# Reshaping a nanobody against an Aeropyrum pernix Sm-like protein

The target was the putative snRNP Sm-like protein from Aeropyrum pernix: MSGPITLPTLRMMLDYVDTPVLVKLKSGLRIKGVLKTYDQHLNIILGDAEEIGETSIRRLGLTLVRGDSVVVITPAA

The starting binder was this nanobody, numbered sequentially along its chain: QLQLVESGGGLVQAGGSMRLSCAASRNIDIRSMGWHRQAPGKQRELVAKIAGERIYYADSVKGRFTISRDNTKNTVYLQMNSLKVEDTAVYYCAAHLDTTLGRYWGQGTQVTVSS

This is the structural model for those sequences.
């Protein structure tokens, strides 16, 4: 059973809004993009998103990432 | 209700400087304040933001613009140096409160950079 978003988590996400972030997924996939918005389940929308591979970068554009797939979100710049 | 009042816009020659100010109407739990801009025919974009101790600048303005915050006056400033024609836009102050997903906007101030 998932719980509600906490104040410390909300503050961190607010600090990142409109700025570039790096998102690591449970699959090991890494996505860089501008954090546009998120909801209480940490589903996020990234603008100008890019999939970061070991040797290549694939452009994704506007991308929805489901919160249940996210392991960590960090600043990218 | 939080109100944001921008000031300092106007006309300036390329290479010149301008300082924008944004004052919040009351002293409340504001987590972040920043500046966005919207040029004609383009989407609104973040220019600079202060959130806690983090400061962010868009690549297009790094080294030319400086954001600062006076917590005693609940005011954020944007110092814009080495202005270019492409900096011409309506500049909007934005703020987020600690406990909301919502964003508060000012009414905007026009900055016009002439060659």
């Amino acid at each position: 059973m998932s719980g509600p978003i906490t104040l410390p988590t909300l503050r961190m996400m607010l600090d990142y809004v409109d700025t570039p972030v790096l998102v690591k997924l449970k699959s090991g996939l890494r996505i860089k993009g501008v954090l546009k918005t998120y909801d209480q389940h940490l589903n996020i929308i990234l603008g100008d998103a890019e999939e970061i591979g070991e040797t290549s970068i694939r452009r994704l554009g506007l991308t929805l990432v489901r919160g249940d797939s996210v392991v960590v979100i960090t600043p990218a710049a | 209700q939080l109100q944001l009042v921008e000031s300092g816009g106007g006309l300036v020659q390329a290479g010149g400087s301008m300082r924008l100010s944004c004052a919040a109407s009351r002293n409340i739990d504001i987590r972040s304040m920043g500046w966005h801009r919207q040029a004609p025919g383009k989407q609104r974009e973040l220019v600079a933001k202060i959130a806690g101790e983090r400061i962010y600048y868009a690549d297009s303005v790094k080294g030319r613009f400086t954001i600062s915050r006076d917590n005693t006056k609940n005011t954020v400033y944007l110092q814009m140096n080495s202005l270019k024609v492409e900096d011409t836009a309506v500049y909007y102050c934005a703020a987020h409160l600690d406990t909301t997903l919502g964003r508060y906007w000012g009414q905007g101030t026009q900055v016009t950079v002439s060659s």

Nothing was measured at the bench; all structures and effects on binding were computed.

## The CDR2 and CDR3 contacts

The first mutant, Y56L in CDR2, was a step down from the starting design in predicted binding. The binder's Y56 had rested against target residues T19 and P20, and with leucine there the complex could not be modelled reliably. A broad, flat ring probably suited that stretch of strand better than a branched side chain.

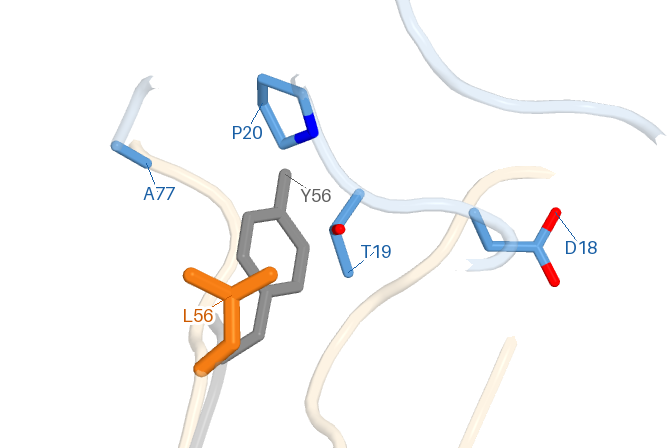
Y56L near target D18, T19, P20 and A77, with the old side chain gray, the new one orange and target residues blue. Each close-up shows one of several predicted models, with close polar atoms joined by dashes; the text follows the consensus of the predictions, so the two can differ.

Introduced together, I28F in CDR1 and L101G in CDR3 improved the predicted affinity. Neither side chain at binder position 28 made lasting contact with the target. L101 had leaned on target Y38, whereas glycine only grazed target L10 and L14, and the binder's K49 gained packing against target D15. Glycine may have let the loop settle more comfortably, but neither replacement was tested alone. Both were carried forward in the best design so far.

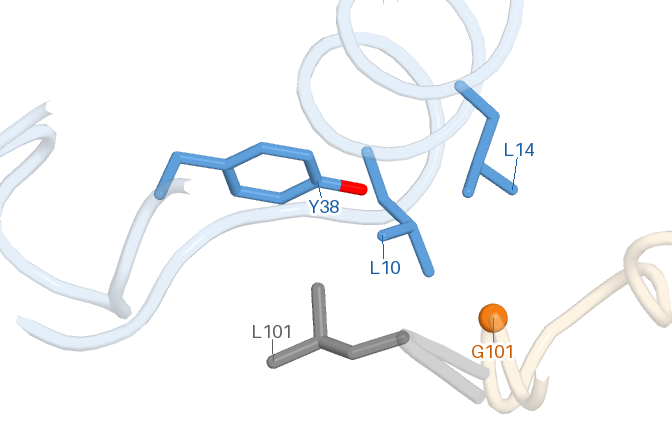
L101G beside target L10, L14 and Y38.

Modelled binding after R103S, in CDR3, was weaker. The arginine had formed a salt bridge with target D18, while serine kept no stable contact, and the binder's framework residue H36 also lost its packing on D18. Serine presumably lacked both the reach and the charge to engage that carboxylate, and R103 stayed.

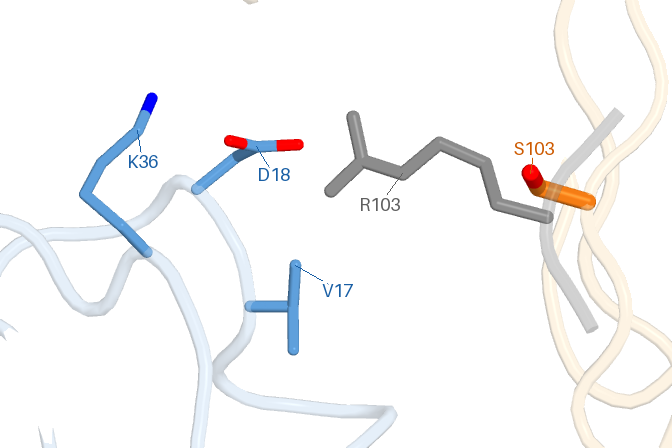
R103S with target V17, D18 and K36.

## Around target D15

For predicted binding, pairing R31A in CDR1 with T99M in CDR3 was severely detrimental. The binder's R31 had lain against target R11 and L14 and formed a salt bridge with D15, while T99 had only brushed target L7 and L10. The mutant had no dependable placement on the target. Losing the arginine's contacts was a plausible cause, although the methionine could not be cleared of blame.

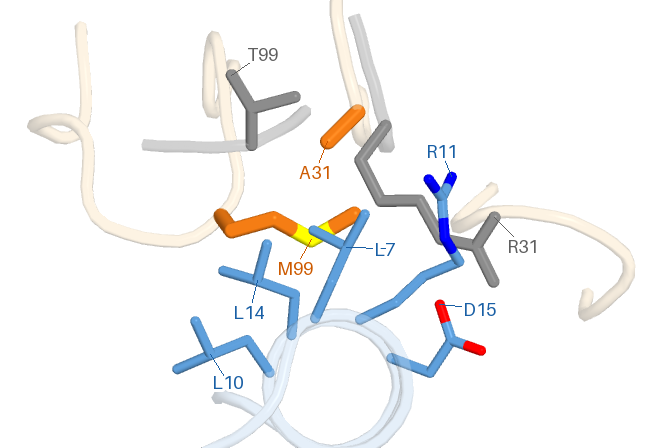
R31A and T99M among target L7, L10, R11, L14 and D15.

Against the best design so far, R54T in CDR2 was predicted to make a poorer binder. R54 had hydrogen bonded to the backbone of target D15 and packed against Y16. Threonine held on to neither, probably because it was too short to span the gap.

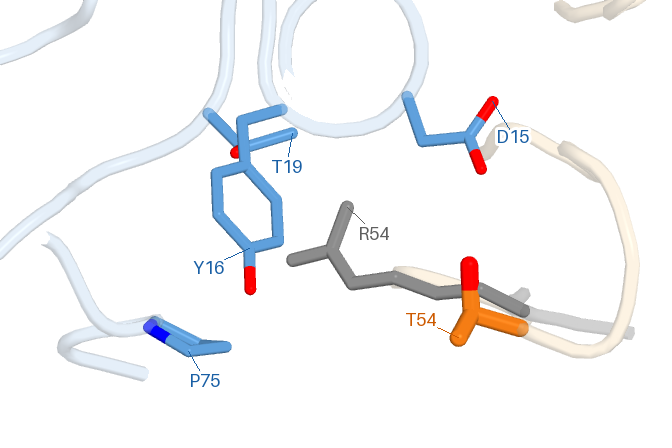
R54T near target D15, Y16, T19 and P75.

With K49H, also in CDR2, computed binding suffered badly. The lysine had donated hydrogen bonds to the backbone of target L14, D15 and V17, where a helix ends, and the histidine mutant yielded no trustworthy complex. Carbonyl oxygens left exposed at the end of a helix make a good site for an ammonium group. A shorter, mostly neutral ring was probably unable to serve them in the same way.

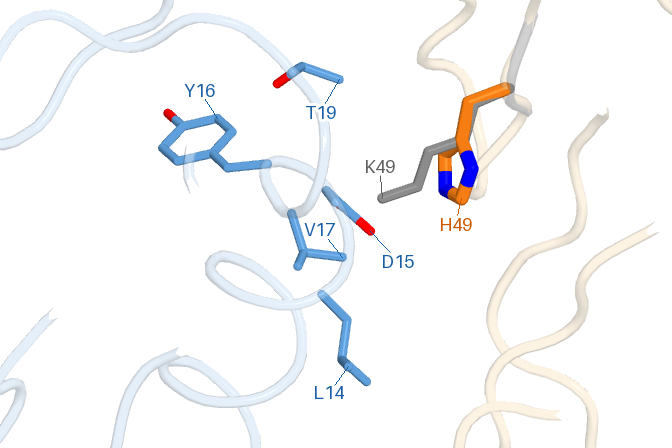
K49H, laid onto the earlier design's pose, with target L14, D15, Y16, V17 and T19.

The next mutant, R31H with Y56Q, was a large predicted regression from the best design so far. It removed both the arginine that met target R11, L14 and D15 and the ring that covered target T19 and P20. Its position on the target was too uncertain for new contacts to be read. Both sites had been changed in earlier unfavorable mutants, so either replacement could have contributed.

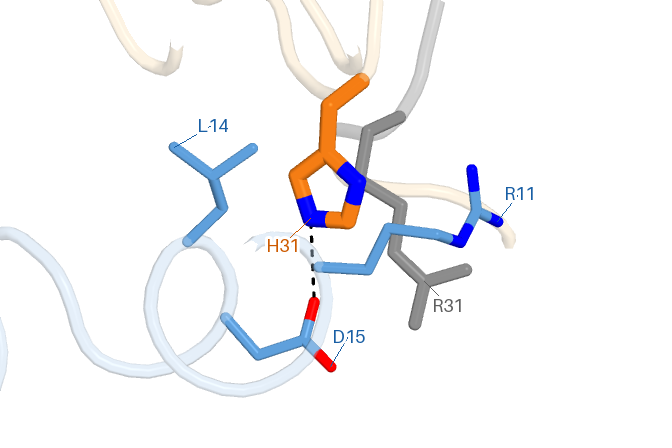
R31H facing target R11, L14 and D15.

## Binder positions 54, 96 and 31

Placed in the binder together, R54W and the CDR3 replacement H96N compromised the expected affinity. Tryptophan lay against target D15, Y16 and T19 but lacked the arginine's hydrogen bond to the D15 backbone. At binder position 96, histidine had packed against target L14, which asparagine scarcely reached. Each site gave something up, and the cost could not be divided between them.

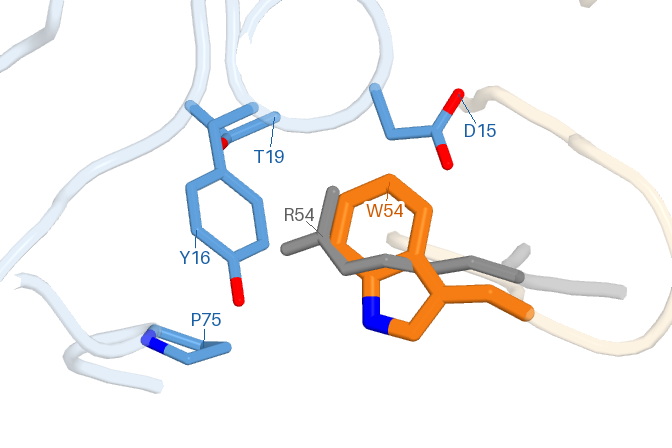
R54W beside target D15, Y16, T19 and P75.

Predicted binding after R54Y and H96Y was about the same, so the best design so far stood. The binder's Y54 merely packed against target D15, without the backbone hydrogen bond or the Y16 contact. Y96, however, extended beyond target L14 to V17 and D18 and hydrogen bonded to D18. Elsewhere, target R11 switched its salt bridge from binder D98 to D29, and binder R103 gained a hydrogen bond to the backbone of target K36. One reading was that a gain at position 96 offset a loss at 54.

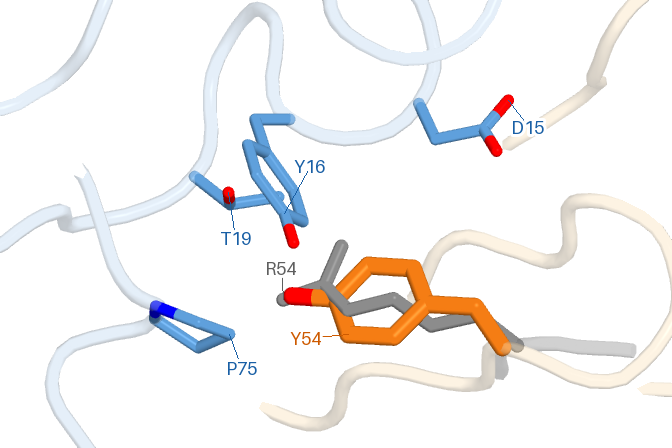
R54Y with target D15, Y16, T19 and P75.

As far as modelled binding went, R54F alone was detrimental. Like tryptophan, phenylalanine traded the backbone hydrogen bond for packing on target D15, Y16 and T19. Binder H36 also lost its contact with target D18, as did binder H96 with target L14. Aromatic surface apparently did not make up for arginine's long, charged hydrogen bond donor.

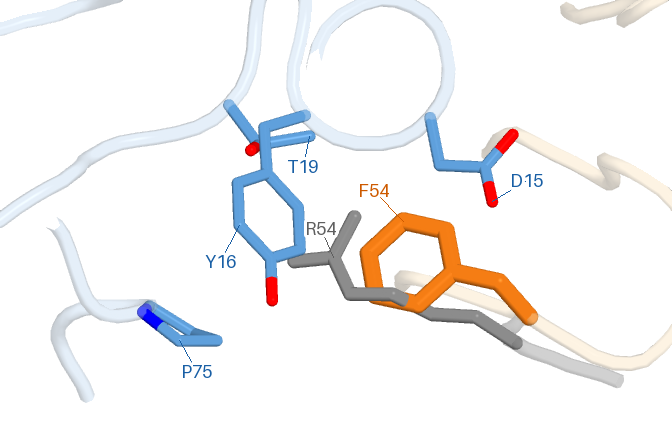
R54F alongside target D15, Y16, T19 and P75.

Compared with the best design so far, R31Q with H96Y was predicted to give a better binder, and both replacements were kept. R31 had paired with target D15 at the price of sitting near the like charge of target R11. Neutral glutamine hydrogen bonded to both, including the R11 backbone, and still packed against R11 and L14. Binder Y96 again covered target L14, V17 and D18 and hydrogen bonded to D18.

New hydrogen bonds also joined binder H36 to target D18, the binder's T99 backbone to target Y38, and binder R103 to the target's K36 backbone. Binder D98 lost its salt bridge with target R11. Relief of repulsion and the tyrosine's longer reach may both have helped, but neither replacement was tested alone.

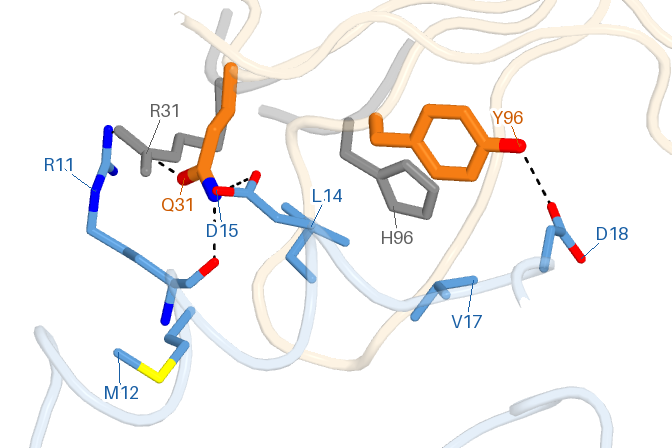
R31Q and H96Y with target R11, M12, L14, D15, V17 and D18.

## CDR3, from the target helix to D18 and Y38

When T99Y and R103Q were combined, predicted binding fell sharply. Binder T99 had touched target L7 and hydrogen bonded through its backbone to Y38; tyrosine instead packed against target L10 and Y38. Q103 only skimmed target V17 and D18, giving up the salt bridge to D18 and the bond to the K36 backbone, and binder H36 lost its hydrogen bond to D18. The resemblance to R103S pointed toward the missing charge, though T99Y may have added to the damage.

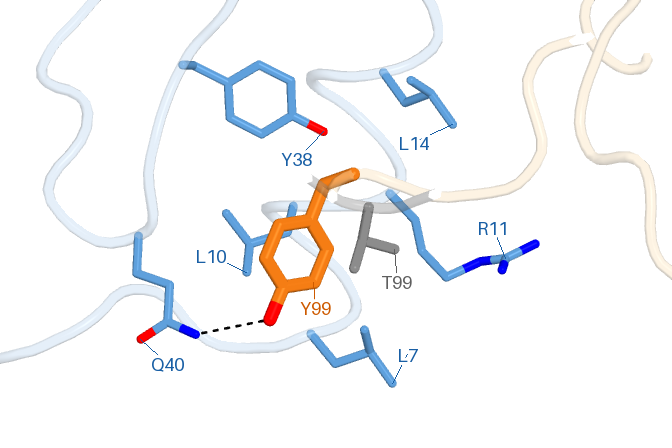
T99Y among target L7, L10, R11, L14, Y38 and Q40.

The mutant D98L was a predicted improvement on the best design so far and was carried forward. Having lost its salt bridge, the binder's D98 had been left with only a glancing contact to target L14. Leucine settled against L10, R11 and L14 on the target helix, plausibly replacing an unpaired charge with something better suited to a largely nonpolar patch.

Nearby, the backbone hydrogen bond to target Y38 passed from binder T99 to G101. Binder Q31 lost its bond to the target's R11 backbone but gained packing on D15, and binder R103 added packing on target D18.

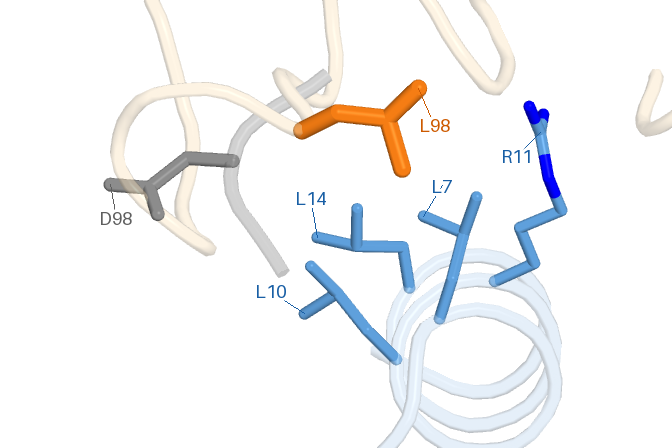
D98L, with the old binder laid onto the new pose, near target L7, L10, R11 and L14.

Introducing G102L and R103L greatly compromised the computed affinity. Binder G102 had made only slight contact with target L14, whereas R103 had engaged target D18 and the K36 backbone. No convincing bound arrangement emerged for the mutant. The result fitted the earlier losses of R103, but replacing a flexible glycine could also have strained the loop.

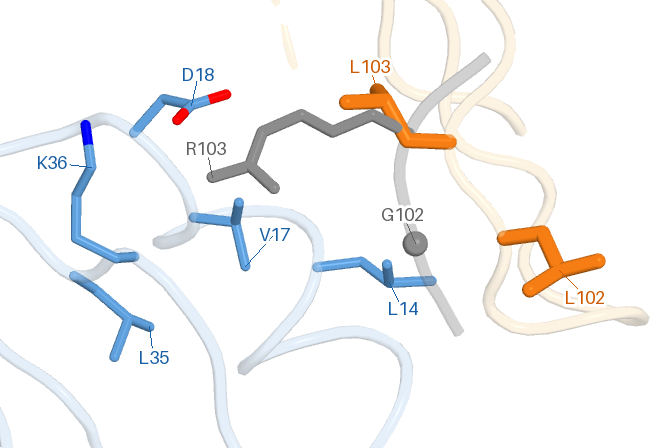
G102L and R103L, laid onto the earlier design's pose, with target L14, V17, D18, L35 and K36.

Binding after L98V was predicted to be about the same, and leucine was retained. Valine kept the contact with target R11 but not those with L10 and L14. Since that cost so little, the benefit of D98L may have come more from removing the aspartate than from leucine's particular fit.

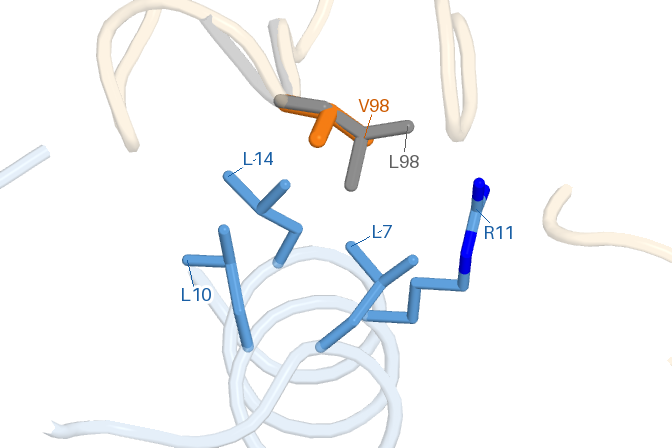
L98V beside target L7, L10, R11 and L14.

For expected binding to the target, K49R in CDR2 with G101N in CDR3 was highly detrimental. Binder K49 had bonded to the backbone of target L14, D15 and V17, and the G101 backbone to target Y38. The mutant could not be placed with any certainty. Arginine preserved the charge, but its wide tip may not have fitted the lysine's site; equally, asparagine may have disturbed a loop shape that glycine allowed.

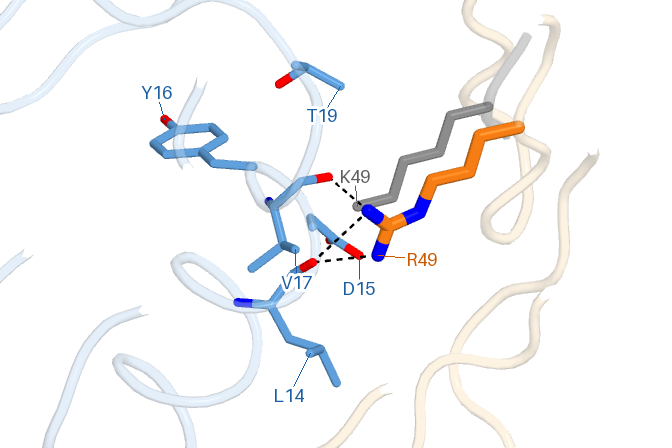
K49R near target L14, D15, Y16, V17 and T19.

## The interface as a whole

The best design overall carried I28F, R31Q, H96Y, D98L and L101G. It was predicted to bind far better than the starting nanobody, with a confidently modelled interface.

Its sequence was: QLQLVESGGGLVQAGGSMRLSCAASRNFDIQSMGWHRQAPGKQRELVAKIAGERIYYADSVKGRFTISRDNTKNTVYLQMNSLKVEDTAVYYCAAYLLTTGGRYWGQGTQVTVSS

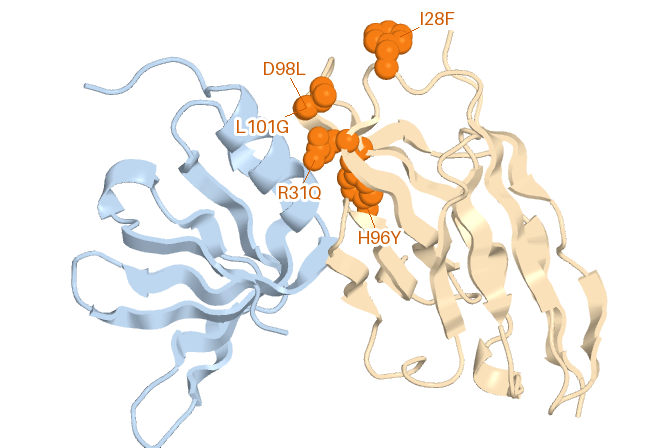
The whole final complex, with the target pale blue, the binder pale orange and side chains that differ from the start as orange spheres.

The predictions favored a binder that met the target's L14 to D18 stretch with well-placed polar groups. Binder K49 supplied hydrogen bonds to the backbone at the helix end, while R103, Y96 and framework H36 and L46 surrounded target D18 with positive charge, hydrogen bonds and packing. Along the helix, the favored design had a neutral glutamine at binder position 31, bridging target R11 and D15, and a nonpolar residue at 98, where leucine and valine served about equally. It kept tyrosine at 56 over target T19 and P20, and glycine at 101 beside target Y38. Arginine remained the choice at 54, although in the final complex it only packed against target P75, so its earlier hydrogen bond may not fully explain that preference.

On the evidence of single replacements, the predictions argued against histidine at binder position 49, leucine at 56, threonine or phenylalanine at 54, and serine at 103. Most consistently, every mutant that gave up K49 or R103 was predicted to bind worse, which made that lysine and that arginine the first side chains to preserve.